# Mutating a minibinder against a RecX family regulator

Our target was a RecX family transcriptional regulator from Bifidobacterium jacchi.

Target sequence: MVARLVDKGYARSTAEAVVARLVELRLIDDDAFAEDVLRACHARMMGARGAYRELLRKDVSESMARSKVDRAEKLGLFEENAWELGRTVSMKTAGMDRERRLRRFWSAGGRKGHDPEVLRRVAHELFA

Starting minibinder: RIEEFEEEFNEFYEYLAKDVPEEAKEKVEEFFNEYNERVLELFETENYSDEQFGIIKDIAYFVFKNKIELILEEAQ

In silico complex, binder last:
């Protein structure tokens, strides 16, 4: 935030003071923003690694990104996403042979950053 | 300058909201109404230099734009 304001031509000390005040008032709220990012990741059926990358891409700190991802993983949210991905791929590939369906699933799961062990369980149940 | 901000921020909201899918319009409107009210209350209760006011305005635009983007990503 401060770097963006300085790039627009504001004095750094003024920008720092205003940002600090707005953080205090929760008009800037990195925690809430990170939760919003995770909600969007859930809608896209992302895995833990994928969600971590997305948080970093949106300029969430490494420590907050790690904390949020670890909590979501403990709550089972990324495993839930992997199962939803499997069901979605299974529906979209109805009529394809098993090998093609598996390739589509593994490709999607890898791209979204899912744990391979979880993907293996989903594949066994939905594409056996 | 507060009245000018209020008009400009509402126009920004209307500009962005017209492209928001119907299923996301309520979430966008709810966030705008809440956030706008909080920013206006801040301007009414504290005194700011012209530079400080400009910074707060730019932050408000940035925060709102980012929130809309995430709401749209969630709906997609």
């Amino acid at each position: 935030m401060v770097a963006r304001l300085v790039d627009k031509g504001y004095a750094r000390s003024t920008a720092e003071a205003v940002v600090a005040r707005l953080v205090e008032l929760r008009l800037i709220d990195d925690d809430a923003f990170a939760e919003d990012v995770l909600r969007a990741c859930h809608a896209r059926m992302m895995g833990a690694r994928g969600a971590y990358r997305e948080l970093l891409r949106k300029d969430v700190s490494e420590s907050m990104a790690r904390s949020k991802v670890d909590r979501a993983e403990k709550l089972g949210l990324f495993e839930e996403n992997a199962w939803e991905l499997g069901r979605t791929v299974s529906m979209k590939t109805a009529g394809m042979d098993r090998e093609r369906r598996l390739r589509r699933f593994w490709s999607a799961g890898g791209r979204k950053g899912h744990d391979p062990e979880v993907l293996r369980r989903v594949a066994h149940e939905l594409f056996a | 300058r507060i009245e000018e901000f209020e008009e400009e921020f509402n126009e920004f909201y209307e500009y962005l909201a017209k492209d928001v899918p119907e299923e996301a319009k309520e979430k966008v409107e709810e966030f705008f109404n809440e956030y706008n009210e909080r920013v206006l209350e801040l301007f009414e209760t504290e005194n700011y230099s012209d530079e400080q006011f400009g910074i707060i305005k730019d932050i408000a635009y940035f925060v709102f734009k980012n929130k809309i983007e995430l709401i749209l990503e969630e709906a997609q």

Every structure and binding outcome here was computed with a model rather than measured.

## 1. E51→L + I59→L

We began on the binder's third helix, where E51 touched target Y10, A11 and T14, and I59 sat against target M1, L5, L22 and I28. Relative to the starting design, our first incumbent, the pair was predicted to bind far worse and was dropped. L51 lost a hydrogen bond to the target's A11 backbone, while L59 additionally reached target V19. The missing bond or leucine's different shape could have been responsible.

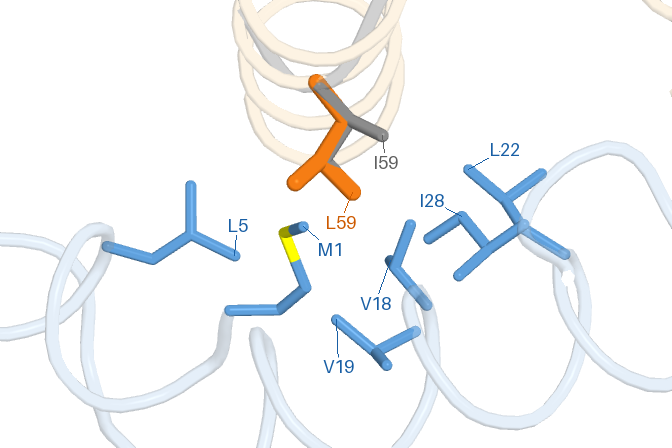
I59→L near target M1, L5, V19, L22 and I28, with the old side chain gray, the new one orange and target residues blue. Throughout, dashed lines are the polar contacts of just the one model drawn; the text follows the consensus of the predictions, so the two can differ.

## 2. F62→H + E74→Q

Farther along that helix, F62 touched target M1 and R4, while E74 met target A40 and formed a salt bridge with R39. The prediction flagged a possible affinity loss. H62 kept both neighbors, but Q74 traded the bridge for a hydrogen bond to the target's D36 backbone, perhaps a poor exchange.

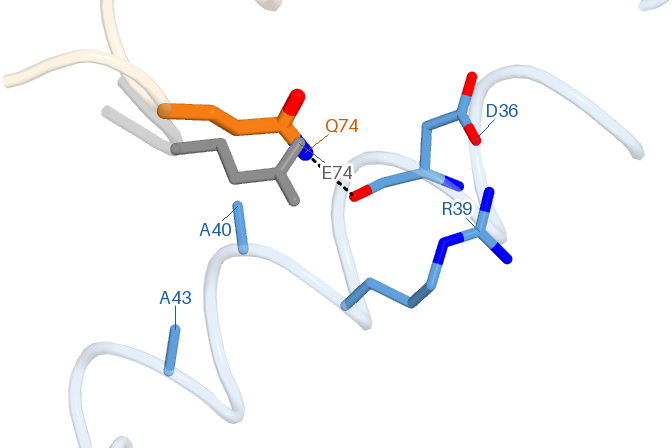
E74→Q beside target D36, R39, A40 and A43.

## 3. S49→T

S49 lay in a binder loop, without a lasting partner on the target. For this variant, expected binding was on par with the incumbent's. Threonine found no partner either, which probably explained the tie, and we kept serine.

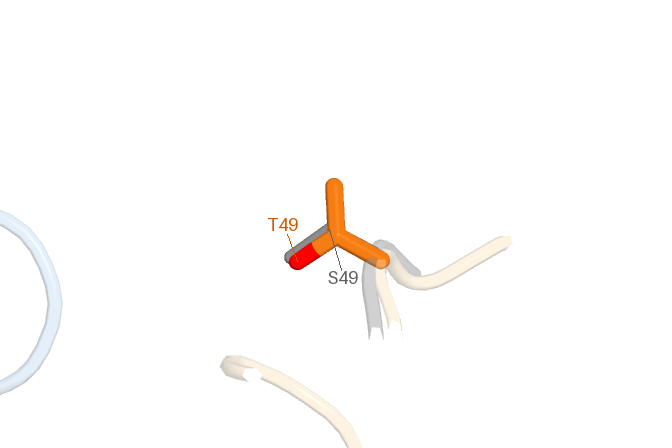
S49→T, with no target residue near enough to draw.

## 4. I59→T + N66→D

I59 faced the target's nonpolar M1, L5, L22 and I28, and N66 only grazed target F33. In the model, the pair seemed to favor complex formation, and it became the incumbent.

T59 kept all those neighbors but L5, and D66 formed a salt bridge with target R4. Nearby, target K8 gained contact with binder F62 and lost its bridge to binder D58. The new charge pair was a plausible cause, though this step could not separate the mutations.

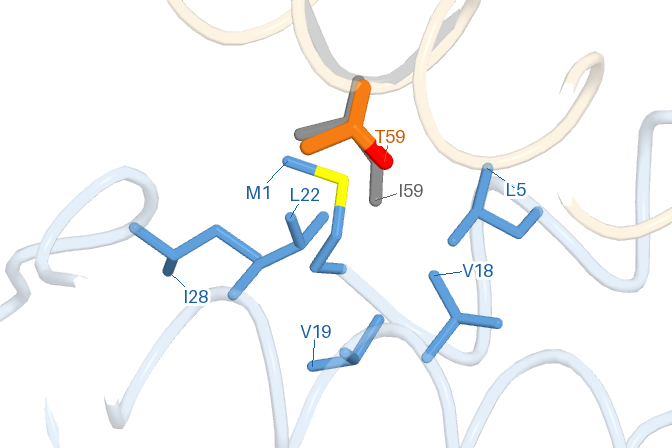
I59→T among target M1, L5, L22 and I28.

## 5. I56→V

On the third helix, I56 rested against target V18 and L22. Against our new incumbent, the computed outcome was a wash. The shorter valine held only L22, suggesting that the V18 contact was dispensable. Isoleucine stayed.

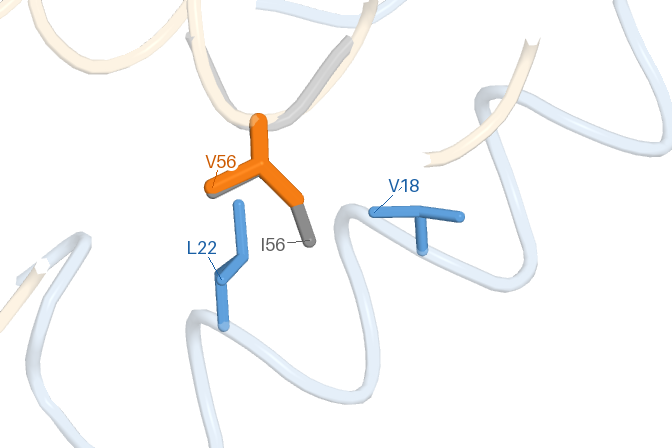
I56→V beside target V18 and L22.

## 6. Q52→E

One turn earlier, Q52 leaned on target V18. Next to the incumbent, the variant was predicted to bind equally well. Glutamate, similar in shape, kept that contact, and its charge apparently found nothing to pair with. We kept glutamine.

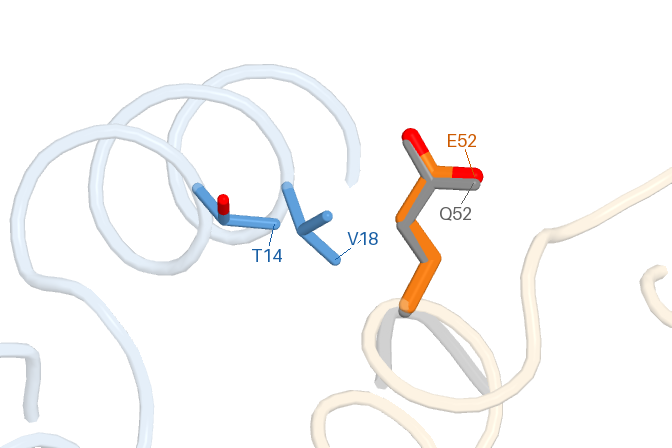
Q52→E near target T14 and V18.

## 7. Y35→W + D58→L

Y35, on the binder's second helix, touched target L27 and hydrogen-bonded to its backbone. D58, on the third, touched target K8 and hydrogen-bonded to Y10. By the model's estimate, the pair probably bound worse than the incumbent.

Both hydrogen bonds disappeared, as did one from binder R38 to the target's L25 backbone. L58 added contact with target L5, but extra nonpolar packing apparently could not replace those polar links.

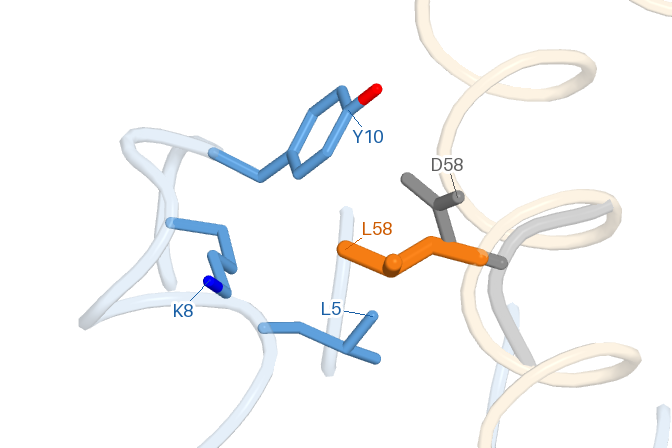
D58→L beside target L5, K8 and Y10.

## 8. F62→Y

In the incumbent, F62 lay across target M1, R4, L5 and K8. This mutation was flagged as possibly neutral for predicted affinity, and we left it behind. Tyrosine kept only M1 and R4, while binder D58 regained its salt bridge with target K8, so the changes may have canceled.

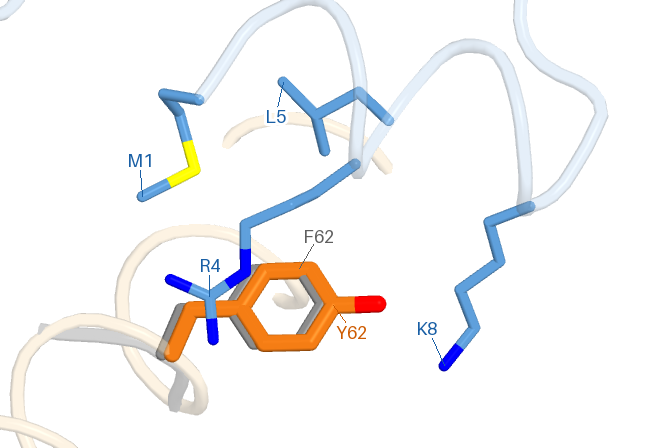
F62→Y among target M1, R4, L5 and K8.

## 9. E46→V

From a binder loop, E46 made a salt bridge with target R21. Expected binding for the variant matched the incumbent's. Valine made no persistent contact, so the bridge was probably worth little, as is common when water competes for the charges. E46 remained.

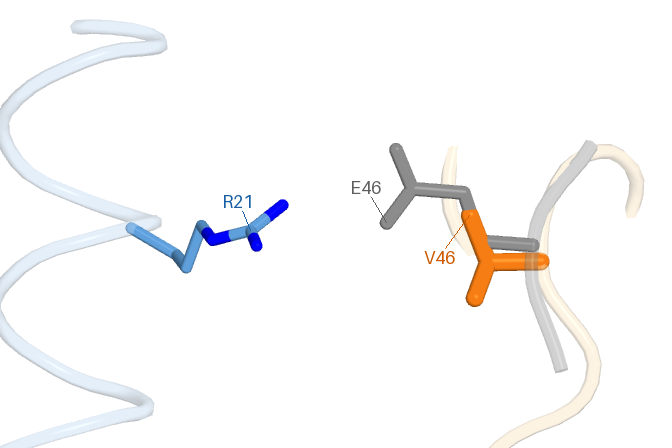
E46→V near target R21.

## 10. E74→S

Near the binder's C-terminus, E74 touched target A40 and paired with R39. Relative to the incumbent, serine seemed to disfavor complex formation in the model. It retained A40 but lost R39 entirely, and a new bridge from binder E73 to target R57 apparently did not compensate. As in step 2, glutamate's charge, and here perhaps its reach, seemed to matter.

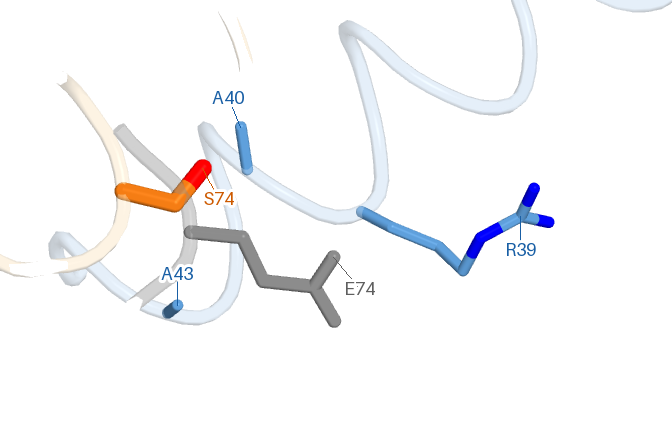
E74→S beside target R39, A40 and A43.

## 11. E51→D

E51 lay against target Y10 and T14 and hydrogen-bonded to the A11 backbone. The predicted outcome was a draw, so the incumbent stood. The shorter aspartate merely brushed Y10, suggesting that those contacts were expendable. That turned our suspicion in step 1 toward L59, although leucine at 51 was never tested alone.

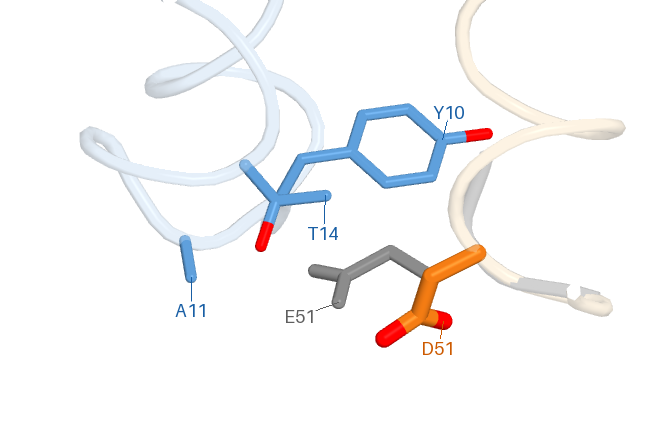
E51→D near target Y10, A11 and T14.

## 12. L42→F

Back on the second helix, L42 touched target L25. Next to the incumbent, this variant was predicted to bind worse. Yet phenylalanine reached target L22 and L27 as well as L25. The ring may have been too bulky, but the contacts alone did not explain the loss.

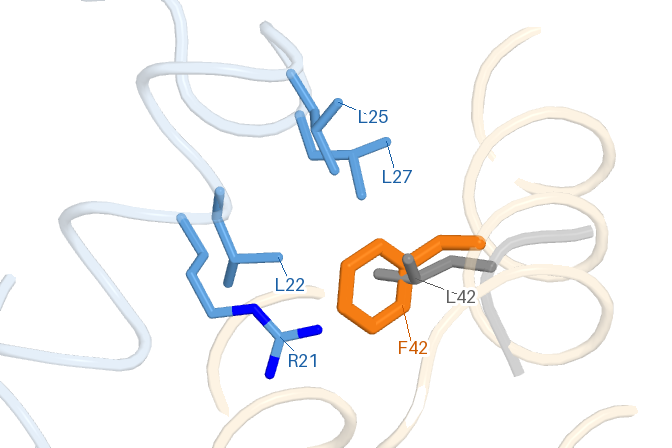
L42→F among target R21, L22, L25 and L27.

## 13. I56→D + D66→S

I56 covered target V18 and L22, and D66 paired with target R4. Relative to the incumbent, the variant was predicted to bind far worse. The model could not place it reliably, leaving us no new contacts to read. Pressing a charge onto a nonpolar patch was probably costly, and removing R4's partner may have added to the damage.

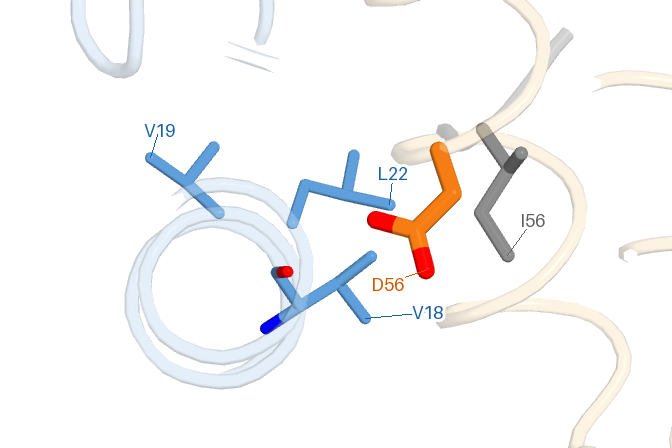
I56→D near target V18, V19 and L22, with the variant laid onto the incumbent's pose.

## 14. K27→E + I55→F

K27, on the second helix, sat near the similarly charged target R39. I55, on the third, nestled among target L5, Y10, T14, A15 and V18. The calculation flagged a possible drop in affinity.

E27 formed a salt bridge with R39, while F55 lost T14 and reached target V19 and L22. Since the charge reversal looked helpful, an oversized ring was the likelier cause, though neither mutation was isolated.

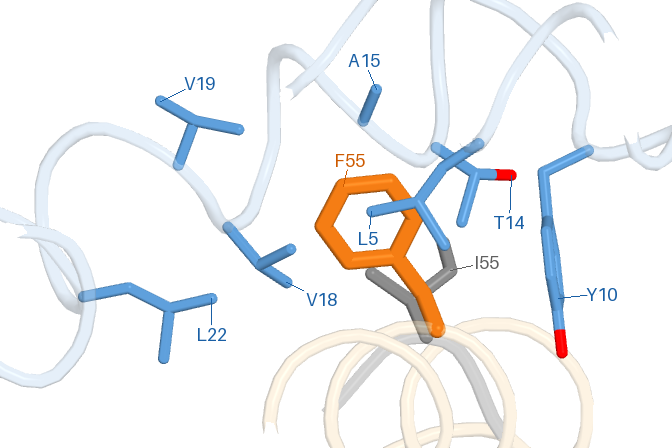
I55→F among target L5, Y10, T14, A15, V18, V19 and L22.

## 15. Y35→F + I56→V

Y35 hydrogen-bonded to the target's L27 backbone, and I56 touched target V18 and L22. Binding was expected to equal that of the incumbent, which we kept. V56 again lost V18, and F35 still touched L27 without the hydrogen bond. That bond thus seemed optional, pointing to tryptophan's bulk or D58→L as the trouble in step 7.

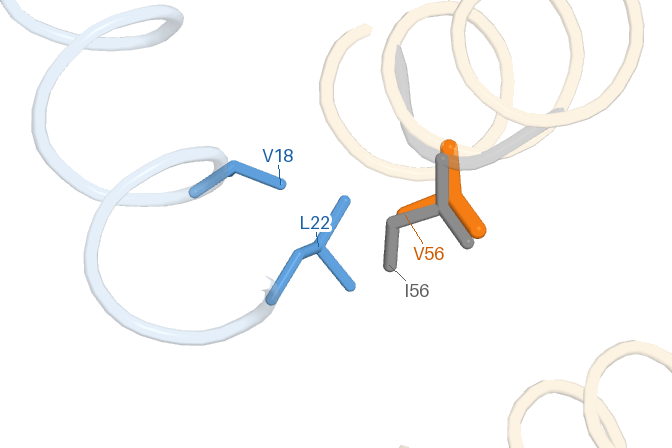
I56→V next to target V18 and L22.

## 16. L70→V

Late in the third helix, L70 met target F33, D36 and V37. In the model, valine seemed to favor complex formation over the incumbent, and we carried it forward. It kept the same neighbors, while binder D66 gained contact with target F33 and binder E73 bridged to target R57. Perhaps the smaller nonpolar side chain let this end of the helix settle more comfortably.

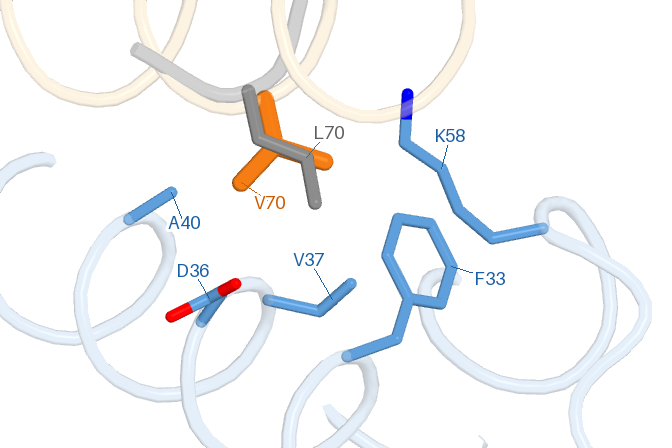
L70→V among target F33, D36, V37, A40 and K58.

## 17. T59→L + E74→A

T59 touched target M1, L22 and I28, and E74 now rested on target R39 and A40 without a salt bridge. Against the new incumbent, the computed outcome was a large loss.

L59 added target L5 and V19, but binder I56 lost target L22, and binder D58 stopped packing against target Y10. A74 let go of R39. Leucine may have displaced its neighbors, compounding the cost of shortening residue 74.

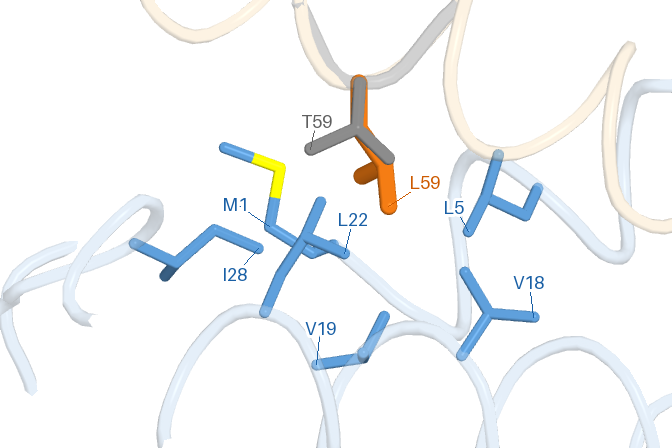
T59→L among target M1, L5, V19, L22 and I28.

## 18. F62→L

F62 still spanned target M1, R4, L5 and K8. The variant was predicted to bind as well as the incumbent and was not adopted. Leucine kept all but L5, and binder E74 regained its bridge to target R39. An aromatic ring seemed unnecessary here.

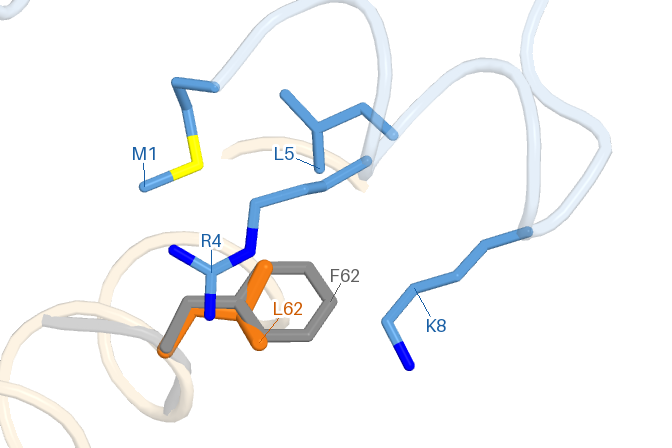
F62→L beside target M1, R4, L5 and K8.

## What the predictions favored

So where did we end up? The best design carried I59→T + N66→D + L70→V and was predicted to bind better than the start.

Final sequence: RIEEFEEEFNEFYEYLAKDVPEEAKEKVEEFFNEYNERVLELFETENYSDEQFGIIKDTAYFVFKDKIEVILEEAQ

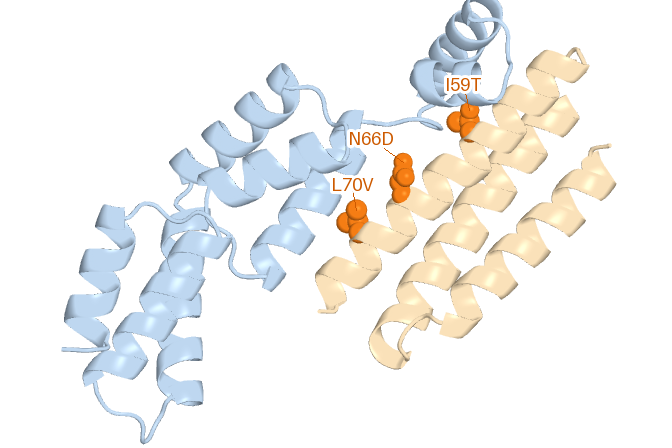
The whole final complex, with the target pale blue, the binder pale orange and side chains that differ from the start as orange spheres.

The binder's third helix carried most of the modelled interface. Against the target's nonpolar patch around L5, V18 and L22, the predictions favored compact, beta-branched side chains: isoleucine at 55, isoleucine or valine at 56, and threonine at 59, tested only together with D66. Valine at 70, against target F33 and V37, was the one mutation that helped alone.

Around that core, they favored acidic binder residues: D66 by target R4, E74 by target R39, and probably D58 by target K8 and Y10. Binder position 62 accepted phenylalanine, tyrosine or leucine, 35 accepted tyrosine or phenylalanine, and 46, 49, 51 and 52 tolerated the mutations tried.

They argued against phenylalanine at 42 and against giving up E74. On the weaker evidence of paired mutations, they also discouraged leucine at 59, a ring at 55, a charge at 56, and W35 with L58. For this target, a close fit appeared to count for more than reaching extra neighbors.